The target is a bacterial response regulator receiver domain protein. Its binding site spans a helix, the loop that follows it and the neighbouring strands.

Target sequence: MPESILNNKHILIVDDEPDVLDALEEQLEGFEGLLIDRALDYERAQQLLHSWTYDLVILDIMGVRGFELLDTAVHMGFPAVMLTAQAFNREALQKSIELGARAYLPKEKLSQIVPFLEDVLTLSHQAGWKRLFERLGGVFASSFGKGWEKDRKQFWQDVQEGRYEPSPTILKR

Starting minibinder: HKLTKEERFEKAFKKMLADFKELLKERGIYEKFEDKINELKDNPELEAGYKFMPELQEISKDNKEFFKKLKEIRDQFFDDYQ

Predicted structure:
Amino acid sequence: MPESILNNKHILIVDDEPDVLDALEEQLEGFEGLLIDRALDYERAQQLLHSWTYDLVILDIMGVRGFELLDTAVHMGFPAVMLTAQAFNREALQKSIELGARAYLPKEKLSQIVPFLEDVLTLSHQAGWKRLFERLGGVFASSFGKGWEKDRKQFWQDVQEGRYEPSPTILKR
Amino acid sequence: HKLTKEERFEKAFKKMLADFKELLKERGIYEKFEDKINELKDNPELEAGYKFMPELQEISKDNKEFFKKLKEIRDQFFDDYQ
């Protein structure tokens, strides 16, 4: 593989299921200089988020209090990707966006996660969400129902215009 | 008497600093961090430790074995502190 944006990055992965963390580590194998930390619970994840610097954080929602971890990661200035099965619904997607996540993925996409992570690291907040909706629009329609975005048309326009991007004064400096 | 939460923190924190010092000496770079480690040892505070750890992380990015040893020391501190 040519040089990847993932090379020499430090990634935190958080999920209370060890098999999910093992699968993520397998997907991330082979990137030169890539360093991975893992946490199985909320308390350890918070300790890691406060004591180390991460280029990217991958968070489950259920079992680890993932929305609270998302809030911490965004406050610390770390790009956060939500990866979930039990909380894969429109309301969780909207909340993830509102809290400043960079991506929101079903665990069914775990084996294909690398391109999404590369997009998070290379694209702006606005462009990243636009790209993610292009990639996952069918998945969202299948899971949430066709036209799922129509009730909240202004909200989804605001997302595409970058209105939920964290301000520079919130990010860790 | 049993150790208080504050006493467990101070004991674990000072052990972590001693382990960092030993590791930095093995790599021949302790002198760069000596003043900071002594300052932290004299006034143990969790927030100050959290600000110091990223400095060690930064110098470990090009060395996976060093990074591994740093995170083992970090994780032991978290285990001991609890």

Helices 3 and 4 of the binder meet the target around W52, with target H10, L35 and D37 on the strands and R44, Q47 and S51 on the helix. All structures and outcomes here are computed rather than measured. Each variant is built on and compared with the incumbent, the best design so far, and mutations always refer to the binder.

## Variant 1

Does K14Y+M53I+E65D confer improved recognition of the target?

Result: No, predicted recognition worsens greatly. Binder I53 on helix 3 rests against target S51 and W52 as methionine does, while positions 14 and 65 make no lasting target contact before or after. The contacts do not explain the loss, and no single mutation can be blamed.

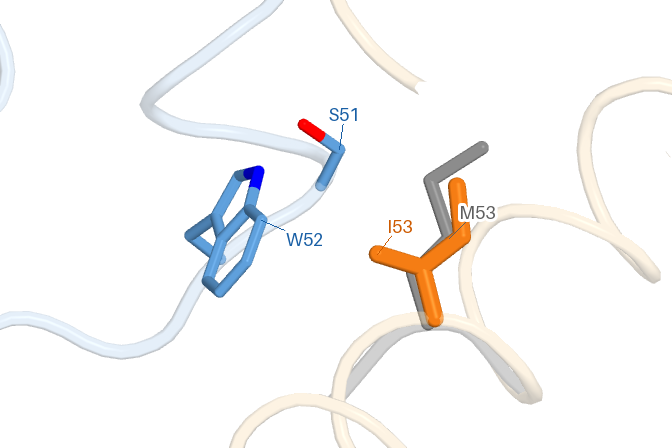
M53I beside target S51 and W52, with the old side chain gray, the new one orange and target residues blue. These views use one predicted model apiece and draw its polar contacts as dashes; some don't hold up in repeat predictions, and the text doesn't count them.

## Variant 2

In which direction does Y50S push binding?

Result: Downward, by prediction. The helix 3 tyrosine lies against target H50 and S51, whereas serine makes only a backbone hydrogen bond with S51. Elsewhere, binder K61 gains contact with target N8 and L35, and binder Q82 loses its hydrogen bond to target E43. The new contacts apparently cannot replace the ring's broad surface.

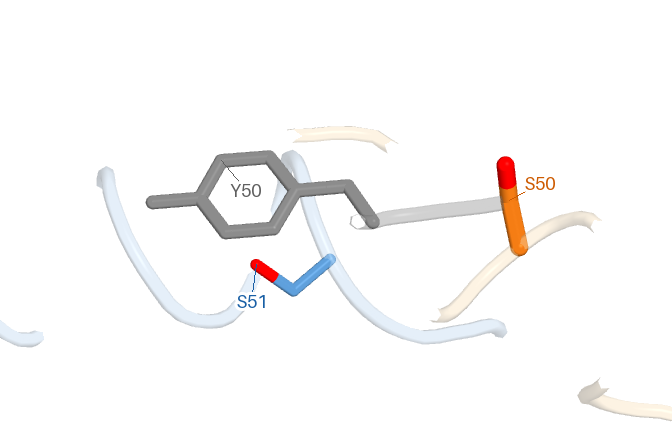
Y50S beside target S51, with the old binder laid onto the new pose.

## Variant 3

Is binding to the target worse or better with F78L?

Result: Worse, as modelled. On helix 4, phenylalanine covers target R44 and Q47, but leucine keeps only Q47. Binder K71 gains packing against target D37, while binder D75 and Q82 lose their links to target R44 and E43. A flat ring probably covers these long target side chains better than leucine can.

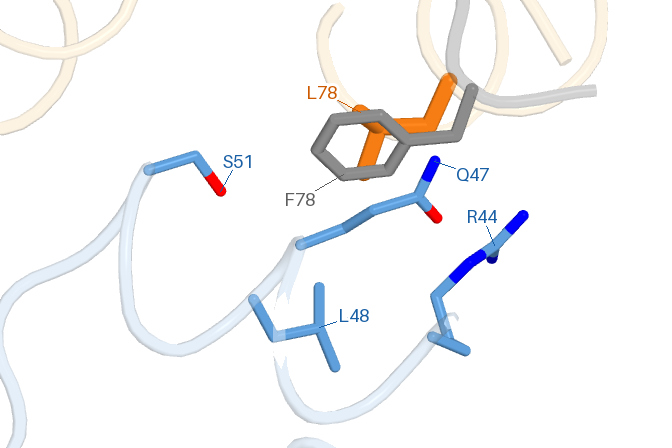
F78L with target R44, Q47, L48 and S51.

## Variant 4

How would you describe the impact of M53Q+Q57S+K64I on binding?

Result: Strongly negative, according to the prediction. Binder Q57 on helix 3 hydrogen-bonds to target H10 and the T53 backbone, whereas serine only grazes target L35 and W52. Binder Q53 picks up a bond to that backbone but leaves target S51, and I64 loses the lysine's contact with target G33 and L35. Shortening residue 57 is a plausible cause, though it is not isolated here.

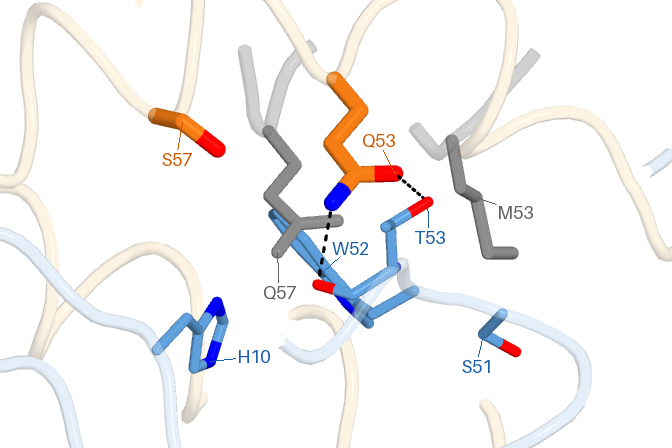
Q57S and M53Q with target H10, S51, W52 and T53.

## Variant 5

Would Q57D hurt the binder's grip on the target?

Result: Yes, it is predicted to weaken binding severely. Aspartate keeps the hydrogen bond to target H10 but loses the one to the T53 backbone, along with glutamine's close fit against H10, W52 and T53. Glutamine's reach and its amide, which can donate as well as accept hydrogen bonds, likely both matter.

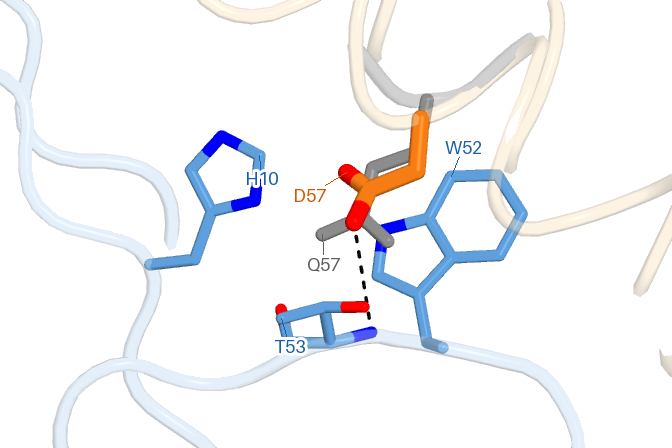
Q57D with target H10, W52 and T53.

## Variant 6

Claim: the K71L variant and the incumbent bind the target about equally. True or false?

Result: False; the variant is predicted to bind far worse. The helix 4 lysine forms a salt bridge with target D37 and a hydrogen bond to the I36 backbone. Leucine touches target D37 and W52 but can make neither bond, suggesting that this strand wants a positively charged donor.

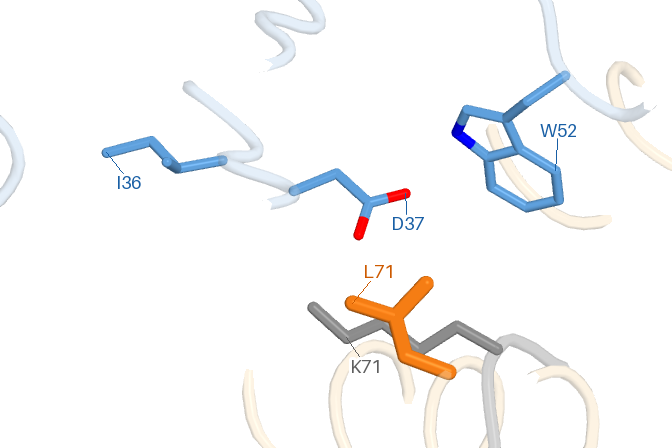
K71L with target I36, D37 and W52.

## Variant 7

Does F67L+L70Y+R74F confer improved recognition of the target?

Result: No, computed recognition worsens sharply. In the incumbent's helix 4, F67 contacts target L35 and W52, L70 skims W52, and R74 pairs with target D37 while leaning on L48 and W52. The variant cannot be placed reliably, so its contacts are unknown. A lost salt bridge or crowding by the new rings could be responsible.

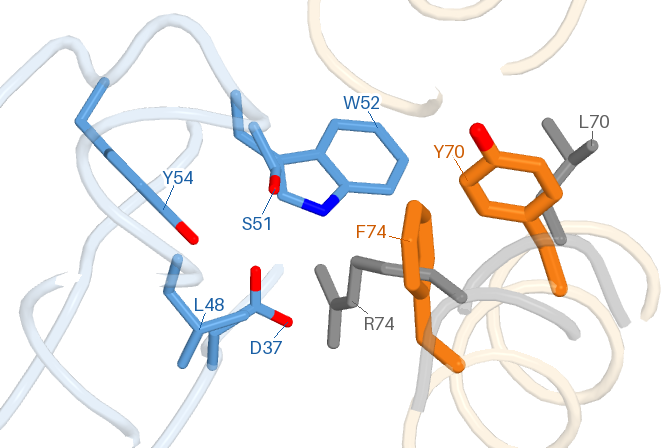
R74F and L70Y with target D37, L48, S51, W52 and Y54.

## Variant 8

In which direction does Q82E push binding?

Result: Nowhere; predicted binding stays about level. The binder's last residue trades a hydrogen bond to target E43 for one to Q47, perhaps an easy exchange for a chain end. The starting design remains the incumbent.

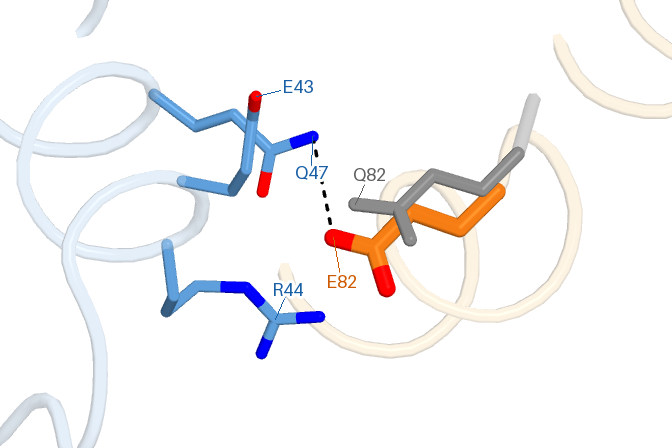
Q82E with target E43, R44 and Q47.

## Variant 9

Is binding to the target worse or better with M53I+K64L+K71R?

Result: Better, by prediction, and all three mutations carry forward. Binder R71 keeps the lysine's interactions with target I36, D37 and W52 and also reaches L35. Binder I53 retains target S51 and W52, and L64 retains L35 but leaves G33. Elsewhere, binder P54 meets target R173, while binder D75 and Q82 lose their bonds to target R44 and E43. Arginine may help by adding surface while preserving charge, but the credit belongs to the set.

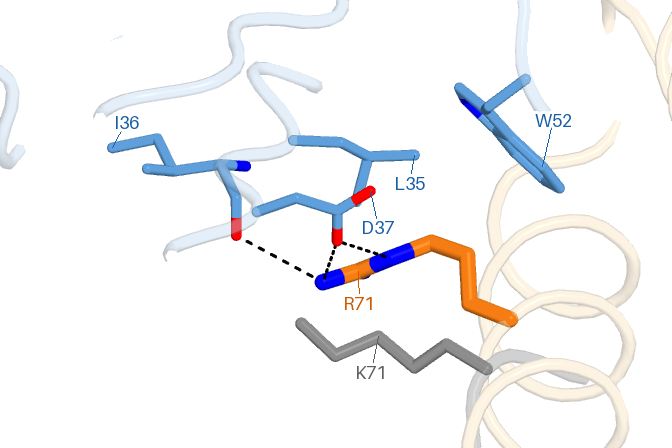
K71R with target L35, I36, D37 and W52.

## Variant 10

How would you describe the impact of P54V on binding?

Result: Positive, as computed, and V54 joins the incumbent. Valine keeps proline's contacts with target S51 and R173 and adds W52. The gain may come from covering more of the tryptophan, or from restoring a backbone hydrogen-bond donor to helix 3.

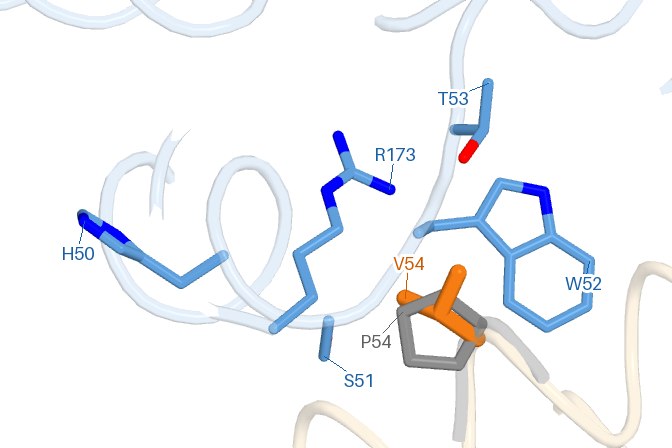
P54V with target H50, S51, W52, T53 and R173.

## Variant 11

Would Y50F+D75E+Q82M hurt the binder's grip on the target?

Result: Yes, it is expected to weaken binding greatly. Binder F50 still lies against target H50 and S51, and residue 82 stays marginal. Binder D75 only brushes target L48, but the longer E75 brings its negative charge near target D37. Binder R74 also loses target L48, and binder D79 its salt bridge with target R44. Disturbance along helix 4 may explain the loss, though the missing tyrosine hydroxyl could contribute.

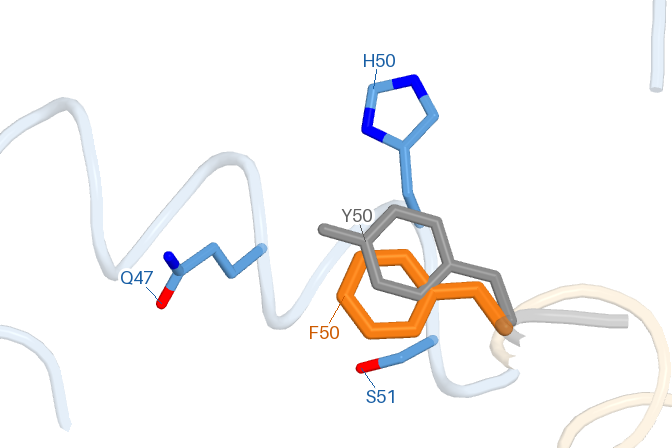
Y50F with target Q47, H50 and S51.

## Variant 12

Claim: the F67T+L70V+Y81I variant and the incumbent bind the target about equally. True or false?

Result: False; the variant is predicted to bind better and becomes the incumbent. On helix 4, T67 keeps target L35 and W52 but gives up H10, against which binder Q57 now settles. Binder V70 still contacts target W52, and residue 81 still only grazes Q47. Binder K68 gains target L35, although V54 loses target R173 and binder D75 nears the like-charged target D37. Smaller side chains may let the helices seat better, but their separate effects are unknown.

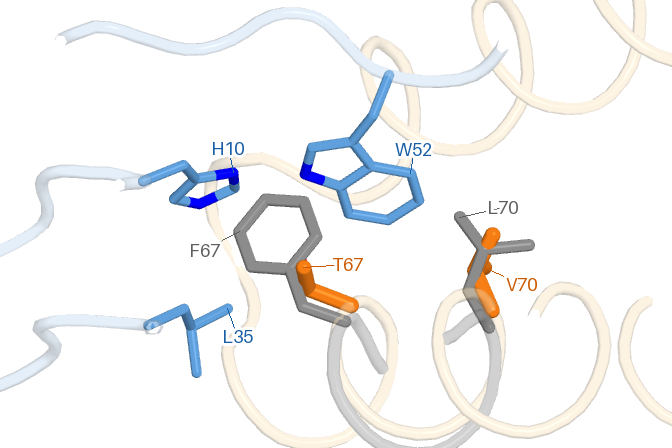
F67T and L70V with target H10, L35 and W52.

## Variant 13

Does I53N+R74E+I81H confer improved recognition of the target?

Result: No, predicted recognition falls steeply, and no dependable bound arrangement emerges. In the incumbent, I53 covers target S51 and W52, R74 pairs with target D37, and I81 is peripheral. Glutamate would probably repel D37, and asparagine offers W52 less nonpolar surface.

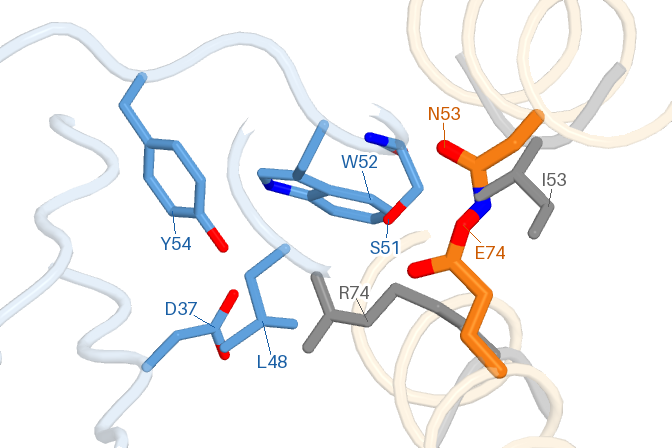
R74E and I53N laid onto the earlier design's pose, with target D37, L48, S51, W52 and Y54.

## Variant 14

In which direction does K41R push binding?

Result: Nowhere; modelled binding is about the same, and the incumbent stays. Neither side chain at this helix 2 position makes lasting contact with the target, so a swap that preserves charge presumably changes little.

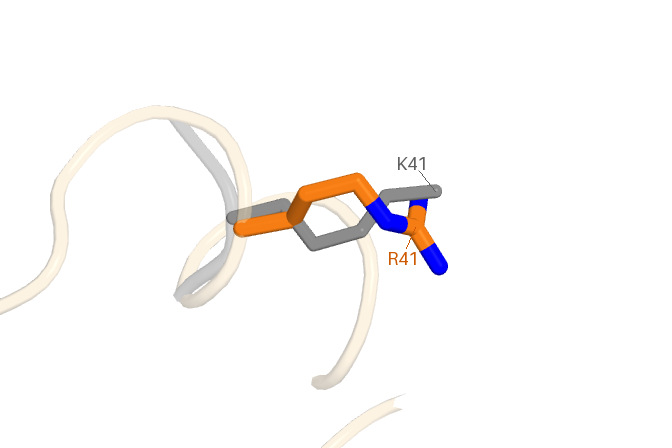
K41R, with no target residue near enough to be drawn.

## Variant 15

Is binding to the target worse or better with Y50F+I53L+R74E?

Result: Far worse, by prediction, with no trustworthy placement from which to read contacts. The mutations at binder 50 and 53, which cover target H50, S51 and W52 in the incumbent, are chemically mild. Reversing the charge opposite target D37 is the likeliest cause, as in variant 13, although R74E is never tested alone.

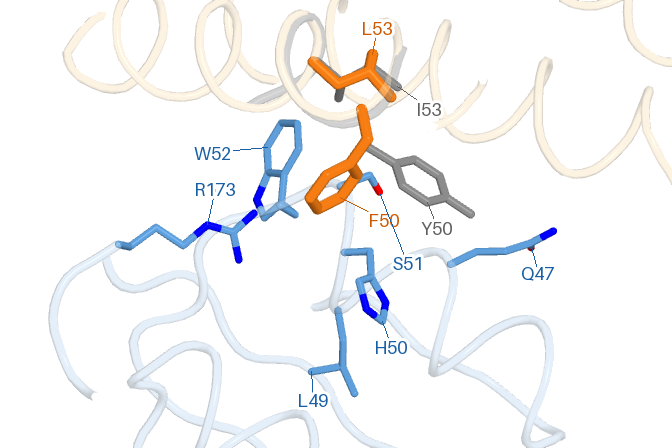
Y50F and I53L laid onto the earlier design's pose, with target Q47, L49, H50, S51, W52 and R173.

## The overall best

Variant 12 is the best design. It carries M53I+P54V+K64L+F67T+L70V+K71R+Y81I and is predicted to bind far better than the start.

Final sequence: HKLTKEERFEKAFKKMLADFKELLKERGIYEKFEDKINELKDNPELEAGYKFIVELQEISKDNLEFTKKVREIRDQFFDDIQ

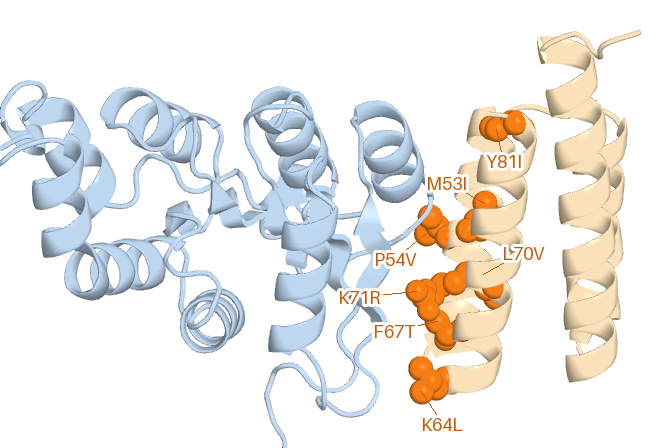
The whole final complex, with the target pale blue, the binder pale orange and side chains that differ from the start as orange spheres.

## What does this target want?

The predictions favor close packing around target W52 and L35, bordered by specific polar bonds. Valine is preferred to proline at binder 54. Binder I53, L64, T67 and V70 suit the same patch, though each succeeds only as part of a set. Aromatic rings at binder 50 and 78 do better against the target helix than the serine and leucine tried there.

For the polar bonds, the predictions favor glutamine at binder 57, reaching target H10 and the T53 backbone, and positive side chains at binder 71 and 74, facing target D37. The best design has arginine at both and keeps binder D79 paired with target R44.

The predictions disfavor shortening binder 57 or making 71 nonpolar. On the less direct evidence of combined mutations, they also disfavor replacing binder R74 with an acidic or aromatic residue.